Substitutions in a nanobody against antibiotic biosynthesis monooxygenase

The target was antibiotic biosynthesis monooxygenase from Betaproteobacteria.

Target sequence, possibly a single domain: MLALLFEFQPLQGCLPRYLEIASKLRPSLLQTDGFIYIDRFQSLTRPEVYLSHSLWRDEASIARWRRFEPHFVAQVEAREHILAGYRLRISTVLEKQASVNAVYDQKPGKPVVVLQIQYRELSGSGSHLERQNEGVPQVPKETFQSLNHPSWFLAVRNTDLQSFAPQGISLGQSQILTTPANYPGIVTARVDRDYSMHERSEAPQFHRSCPLHPSSL

Starting nanobody, numbered sequentially: ELQLVESGGGLVQAGGSLTVSCAASGFTFSTYNMGWSRQAPGKERELVAMINPFGGTKYADTVEGRFTISRDNAKNTLYLQMNSLKPEDTAMYYCVAIRFYTDGFLIKPTLYWGQGTQVTVSG

In silico complex, binder last:
Amino acid sequence: MLALLFEFQPLQGCLPRYLEIASKLRPSLLQTDGFIYIDRFQSLTRPEVYLSHSLWRDEASIARWRRFEPHFVAQVEAREHILAGYRLRISTVLEKQASVNAVYDQKPGKPVVVLQIQYRELSGSGSHLERQNEGVPQVPKETFQSLNHPSWFLAVRNTDLQSFAPQGISLGQSQILTTPANYPGIVTARVDRDYSMHERSEAPQFHRSCPLHPSSL
Amino acid sequence: ELQLVESGGGLVQAGGSLTVSCAASGFTFSTYNMGWSRQAPGKERELVAMINPFGGTKYADTVEGRFTISRDNAKNTLYLQMNSLKPEDTAMYYCVAIRFYTDGFLIKPTLYWGQGTQVTVSG
């Protein structure tokens, strides 16, 4: 199972256009063989940053979705006219201790980055929206609120595998993310690819107007 | 300077419908989570509905399927359509603006309240 984390920052005024394109593609996405789950989130600490998080059966399933012509055209438009920046991480979910051990047995010379993805619903029978931090590691993380489910939160942490003791690595429980009544879960995944608009997003950008919503006012 | 002013409360018969509204000012309404809470006599406040800037909604189990939260970002106005009203829905209804933040361990809300509008369901 693969976990995708697509972080993006829309150009000023372009978020509605991004969400409209995503909404139009959703019926085709749901019919893509090997698609499991998607939701979109806003960062609590970087409000201009959004996260599209998805789960997929295998690499071939992702490749089919990327090659689907309406999605390919949408990706080109987004890169050229809608997004100020993005970062894509594609990761393999570690479901067994043997999978964790196999990561440790890999050749030295490339750092292994591990994602911990924590799914949490703020539940309460009362007026309080307070959230208890149950069983969450003390390592710094970024927290995101779902655009579709305002009580649903996702916490993401990158760490070097060497920062975990081999016997101290916690494997996340695989959970179906479609039911908010489930216990909070943690998914642990090895980062296979991590790339962005590095060169194009480095310099202070001229703020281009969104093609659908000019930034003139 | 943040202000939330509820209106549209009143007396309604059981099985009836009512819409309450909240006029917001003094902040960027379109970026806030908004909600409706109610307080019945002798009870704690209960969040009955929440809507985020993107139209995502959450309802309390006691009102789901009967109540609909909506927002008009152009008018800075929040709505609650209440259908199939029951006597147990009798409460003071409060508009709330919500902003979530973290302190490293907890997800915490900052809450801004209106003055409330009374809804009374007879029958």

All structures and binding effects described here were computed, and none was measured.

The first trial made F105L in the binder's CDR3 loop, where Phe105 rested against target Gln138. The substitution was computed to be roughly neutral, and the starting sequence remained the working design. Leu105 lay against target Val136 and Pro137 instead, so one modest contact had probably been traded for another.

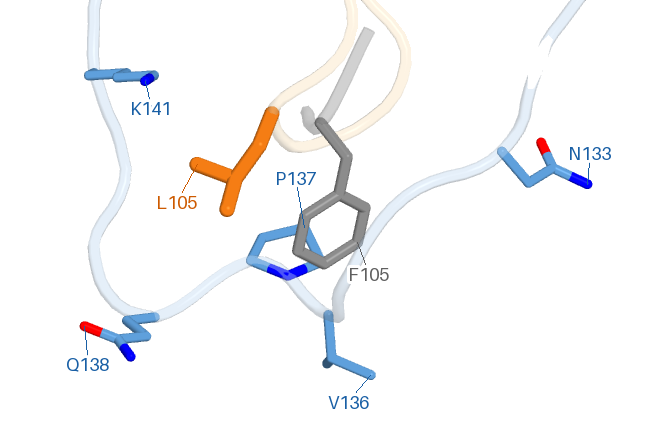
F105L near target Val136, Pro137 and Gln138, with the old side chain in gray, the new one in orange and target residues in blue. Each close-up shows one of several predicted models, with close polar atoms joined by dashes; only those that persist from model to model count as bonds in the text.

Trial 2 combined F105L with T102Y, also in CDR3, where Thr102 touched target Thr143. The pair was computed to be strongly unfavorable, and the binder could not be placed reliably. Since F105L alone had mattered little, suspicion fell on Tyr102, whose ring may have been too large for the site.

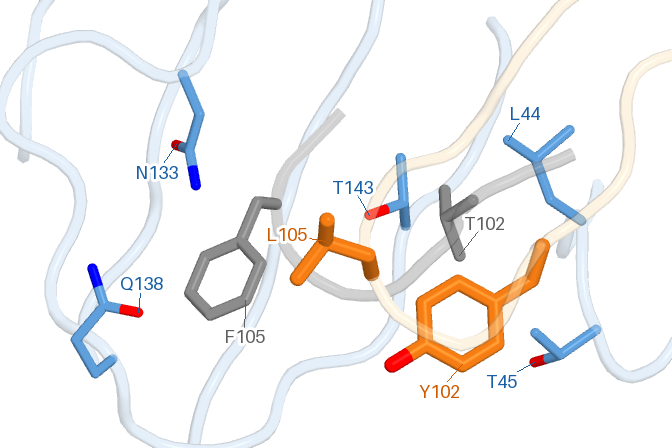
T102Y and F105L overlaid on the working design's pose, near target Leu44, Gln138 and Thr143.

Trial 3 paired F54Y in CDR2 with L106V in CDR3. Phe54 sat among target Leu15, Gln42, Tyr50 and Leu147, while Leu106 leaned on target Asn133. This variant was computed to be highly unfavorable. It yielded no trustworthy bound structure, and this trial alone could not separate the two effects.

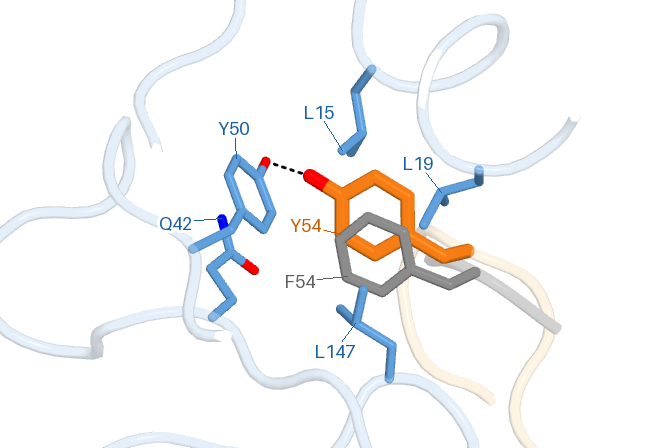
F54Y among target Leu15, Gln42, Tyr50 and Leu147.

Trial 4 tested F54Y by itself in that same pocket. Even alone it was computed to be strongly unfavorable, with no dependable binding geometry. That sufficed to account for the previous result, leaving the effect of L106V unknown. Tyrosine adds only a hydroxyl, which suggested that this partly hydrophobic pocket tolerated a polar ring tip poorly.

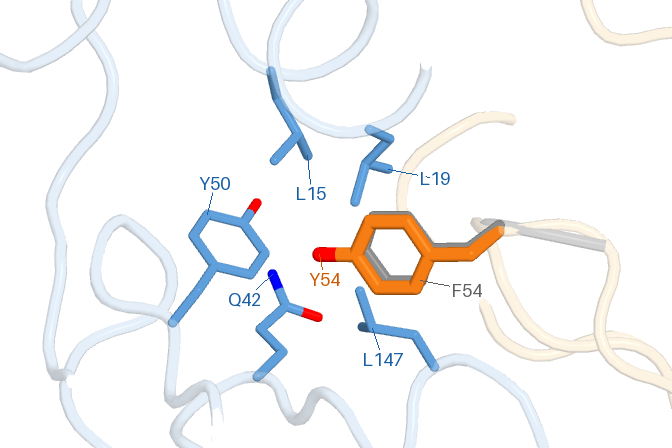
F54Y superimposed on the working design's pose, with target Leu15, Gln42, Tyr50 and Leu147.

Next came N52L in CDR2 with G104D in CDR3. Asn52 hydrogen-bonded to the backbone of target Ser146 and Leu147 and lay against Pro150, whereas Gly104 only grazed target Lys141. Together the substitutions were computed to be unfavorable, and the new contacts were uncertain. A leucine side chain cannot make those hydrogen bonds, a plausible cause, though replacing the flexible glycine may also have contributed.

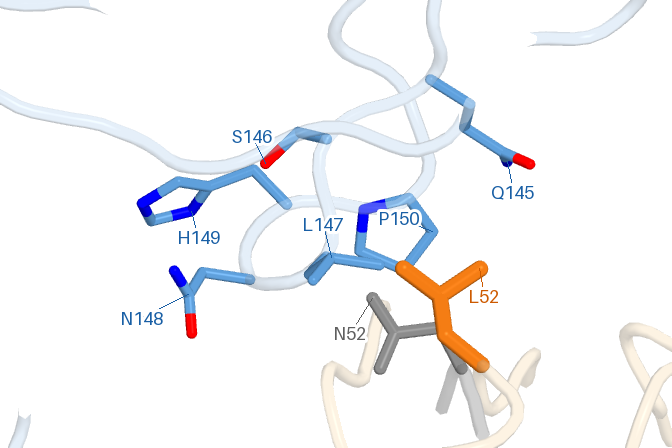
N52L beside target Ser146, Leu147 and Pro150.

Trial 6 joined N52Q to F54Y, altering both the CDR2 amide that bonded to the target backbone and the ring in the adjacent pocket. The computed effect was very unfavorable, and no clear pose emerged. F54Y could have explained this alone, so the trial said little about glutamine's extra length.

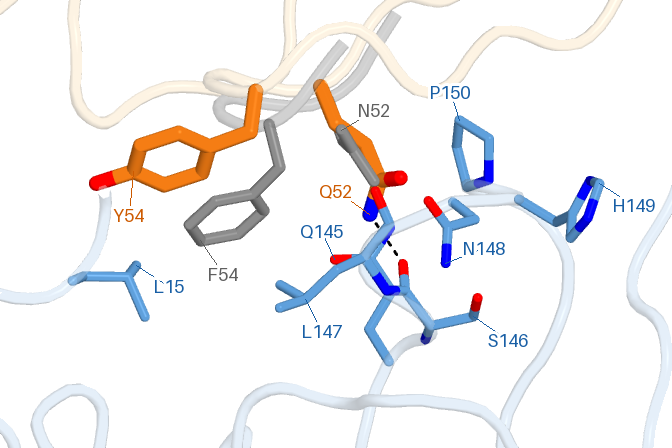
N52Q and F54Y near target Leu15, Ser146, Leu147 and Pro150.

In trial 7, N33Y replaced a CDR1 asparagine that hydrogen-bonded to target Gln145. It was computed to be unfavorable by a wide margin. Tyr33 could not be located with confidence, but its bulk may have crowded a site suited to a small polar group.

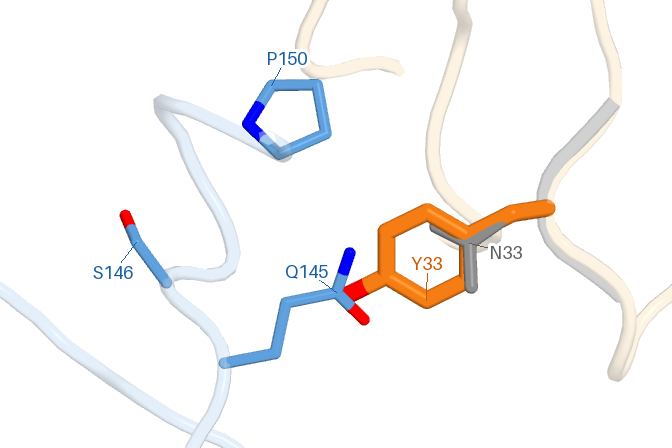
N33Y laid onto the working design's pose, beside target Gln145, Ser146 and Pro150.

Trial 8 made I98V at the base of CDR3, where Ile98 only brushed target Leu129. Removing this single methyl group was computed to be strongly unfavorable and left the binder's placement unresolved. So faint a contact did not explain the result. Ile98 may instead have supported the shape of the loop.

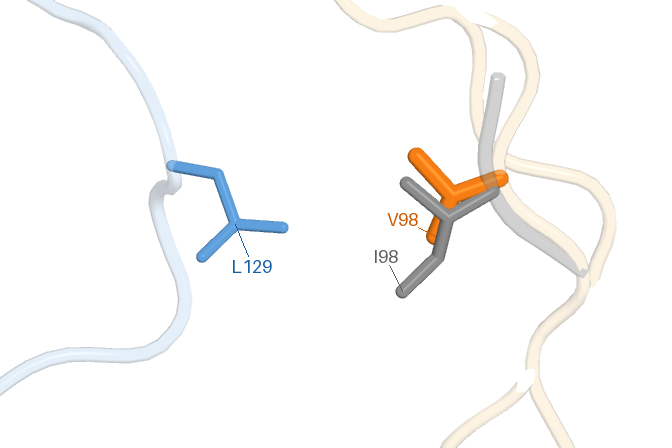
I98V shown on the working design's pose, with target Leu129.

Trial 9 tried I98L at that position along with I107Y, replacing a CDR3 isoleucine nestled against target Leu122, Thr143 and Phe153. The combination was computed to be highly unfavorable and gave no reliable complex. Tyrosine may have overfilled this largely nonpolar patch, or leucine's different branching may have disturbed the loop's base.

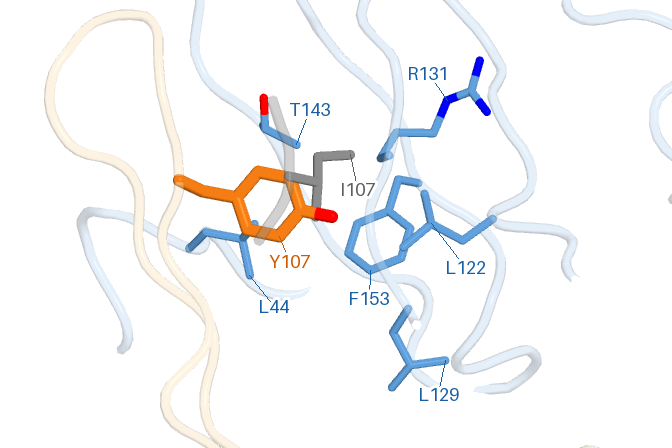
I107Y overlaid on the working design's pose, near target Leu122, Thr143 and Phe153.

Trial 10 brought together T57M in CDR2 and P109H in CDR3. Thr57 lightly touched target Asn148 and Pro150, and Pro109 rested on target Leu129. The pair was computed to be favorable, and both entered the working design. Met57 made the same faint contacts as threonine, while His109 kept the packing on Leu129 and added a hydrogen bond to its backbone. Proline cannot donate such a bond, which offered a possible explanation, but neither substitution was tested alone.

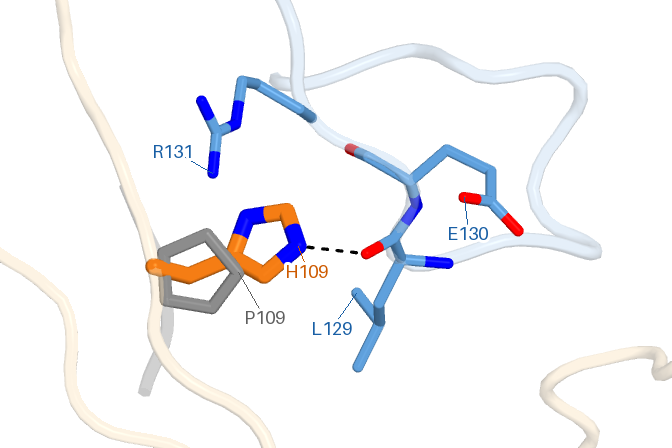
P109H beside target Leu129, Glu130 and Arg131.

Trial 11 made F105L and L111I in CDR3. In the updated working design, Phe105 skimmed target Val136 and Gln138, and Leu111 just reached target Leu129. The outcome was computed to be unfavorable. Leu105 settled against Gln138, but Ile111 had no consistent partner on the target. The earlier neutrality of F105L hinted that isoleucine's branching near the backbone was responsible, although that comparison came from a different background.

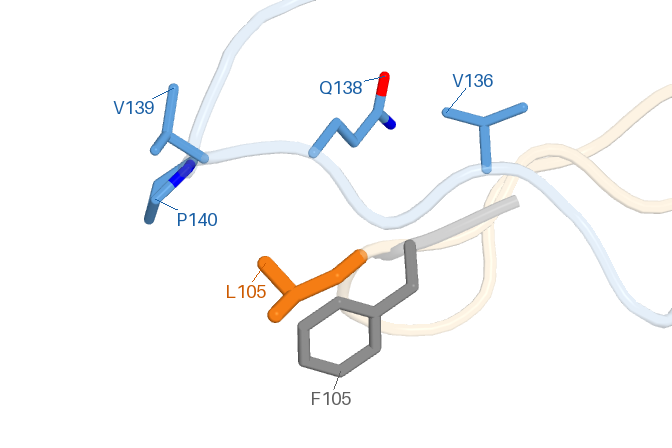
F105L near target Val136, Gln138, Val139 and Pro140.

Trial 12 applied F54Y to this working design, in which Phe54 still lay among target Leu15, Gln42, Tyr50 and Leu147. It was computed to be unfavorable. Tyr54 retained that packing and hydrogen-bonded to Gln42 and Tyr50, but the backbone bond between binder Gly56 and target Leu147 disappeared. Accommodating the hydroxyl may have shifted the loop, and new hydrogen bonds do not always repay the cost of taking a polar group out of water.

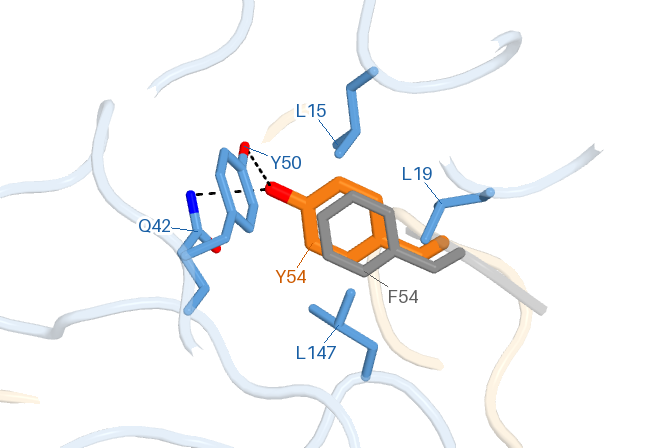
F54Y surrounded by target Leu15, Leu19, Gln42, Tyr50 and Leu147.

In trial 13, G56P replaced the CDR2 glycine that made the backbone bond to target Leu147. The effect was computed to be strongly unfavorable, with no well-defined bound position. Proline lacks a backbone NH and cannot adopt many of glycine's conformations, so it probably disrupted the bond, the turn or both.

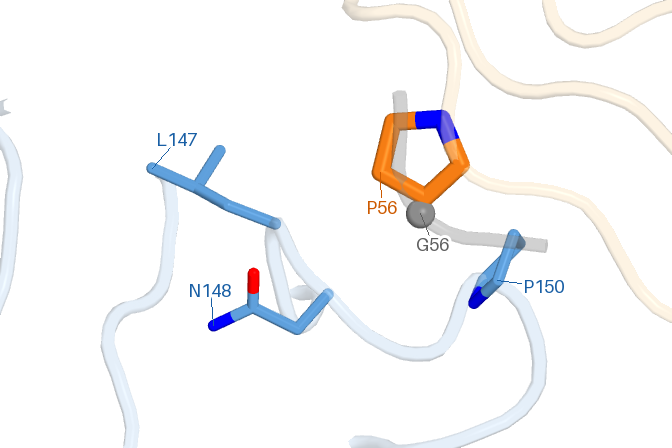
G56P next to target Leu147, Asn148 and Pro150.

Trial 14 combined K58P in CDR2 with L106D in CDR3. Lys58 formed a salt bridge with target Glu121, lay against Pro150 and Ser151, and hydrogen-bonded to that serine. Binder Leu106 now made only glancing contact with target Gln132, Asn133 and Gly135. This pair was computed to be very unfavorable, and its contacts could not be assigned. Proline could supply neither lysine's charge nor its reach, a likely cost.

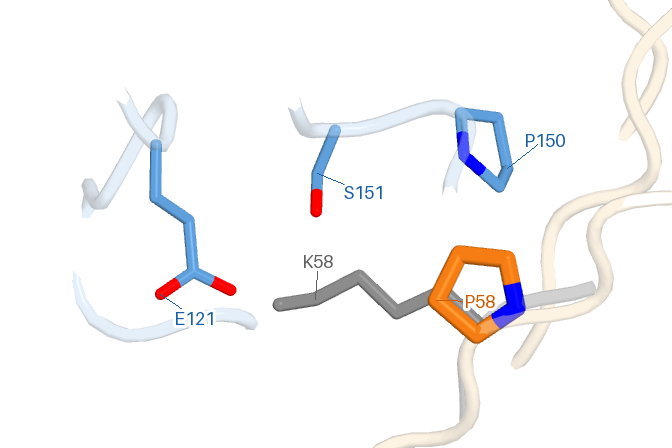
K58P placed on the working design's pose, with target Glu121, Pro150 and Ser151.

Trial 15 made L106D alone, replacing the same loosely engaged leucine. It was computed to be favorable and was carried forward, which pointed to K58P as the source of the previous loss. Asp106 packed against target Arg131 and formed a salt bridge with it, despite the nearby negative charge of target Glu134. Elsewhere, binder Gly104 gained a backbone hydrogen bond with target Lys141, and binder Leu111 met target Ser127. An acid apparently suited these polar surroundings better than leucine did.

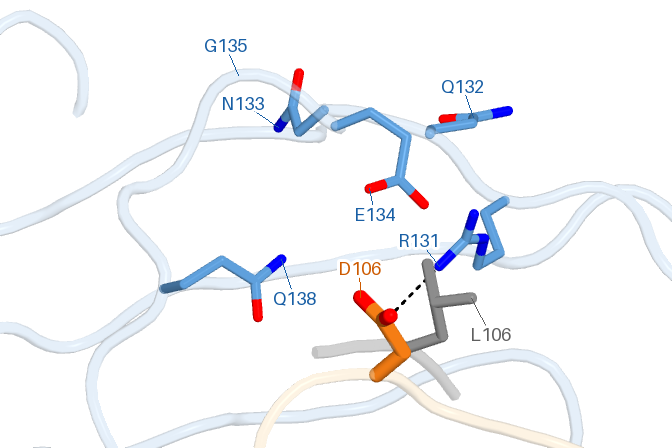
L106D near target Arg131, Asn133 and Glu134.

Trial 16 introduced G104R and L111D at the CDR3 positions that had just engaged target Lys141 and Ser127. The result was computed to be strongly unfavorable, and no credible pose was obtained. Arginine may have strained a backbone arrangement that needed glycine, or aspartate may have removed useful nonpolar packing.

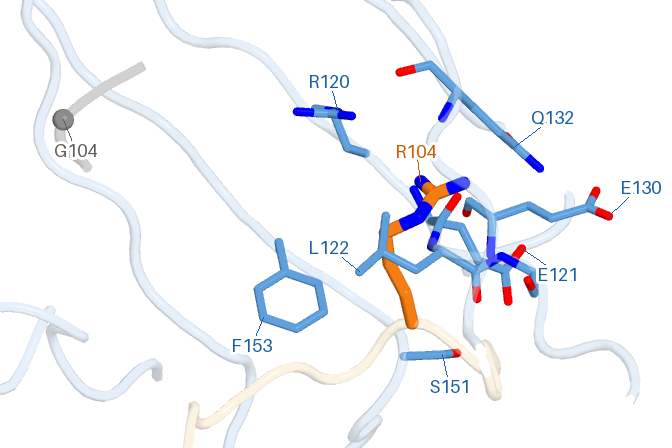
G104R superimposed on the working design's pose, with target Arg120, Glu121, Leu122 and Glu130.

Trial 17 made D106E, lengthening the binder acid that paired with target Arg131 close to Glu134. The substitution was computed to be favorable and was kept. Yet Glu106 held no persistent target contact, and the packing of binder His109 on target Leu129 and of binder Leu111 on target Ser127 was lost. The contacts did not explain the gain. With both acids favored over leucine, charge or solvation may have mattered more than a particular salt bridge.

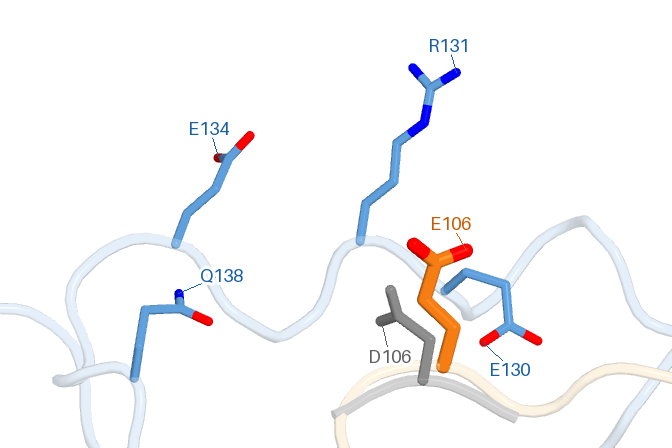
D106E with target Glu130, Arg131, Glu134 and Gln138.

The best design overall carried T57M, L106E and P109H. Its binding was computed to be far more favorable than that of the starting nanobody, with moderate confidence in the modelled interface.

Final sequence: ELQLVESGGGLVQAGGSLTVSCAASGFTFSTYNMGWSRQAPGKERELVAMINPFGGMKYADTVEGRFTISRDNAKNTLYLQMNSLKPEDTAMYYCVAIRFYTDGFEIKHTLYWGQGTQVTVSG

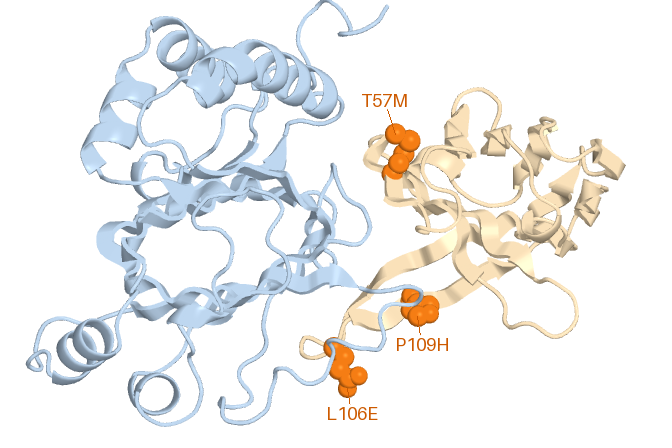
The final complex, with the target in pale blue, the binder in pale orange and the side chains from T57M, L106E and P109H as orange spheres.

For this target, the predictions favored a binder that kept its nonpolar anchors. Binder Phe54 occupied the pocket of target Leu15, Gln42, Tyr50 and Leu147, while binder Phe100 and Ile107 covered the patch around target Leu122 and Phe153. Binder Met50 added packing on target Pro150 and Ser151, though neither it nor Phe100 was varied. Around these anchors, the favored designs had small amides at binder positions 33 and 52 for target Gln145 and the adjoining backbone, glycine at 56, and a positive lysine at 58 facing target Glu121.

The predictions also favored an acid at binder position 106, preferably glutamate, and Met57 together with His109. Position 105 accepted leucine in the starting background. They disfavored tyrosine at 33 or 54, valine at 98 and proline at 56, and probably proline at 58 and tyrosine at 102. Substitutions at 52, 104, 107 and 111 were tested only in pairs, all computed to be unfavorable, so the case for leaving each of those unchanged was less direct.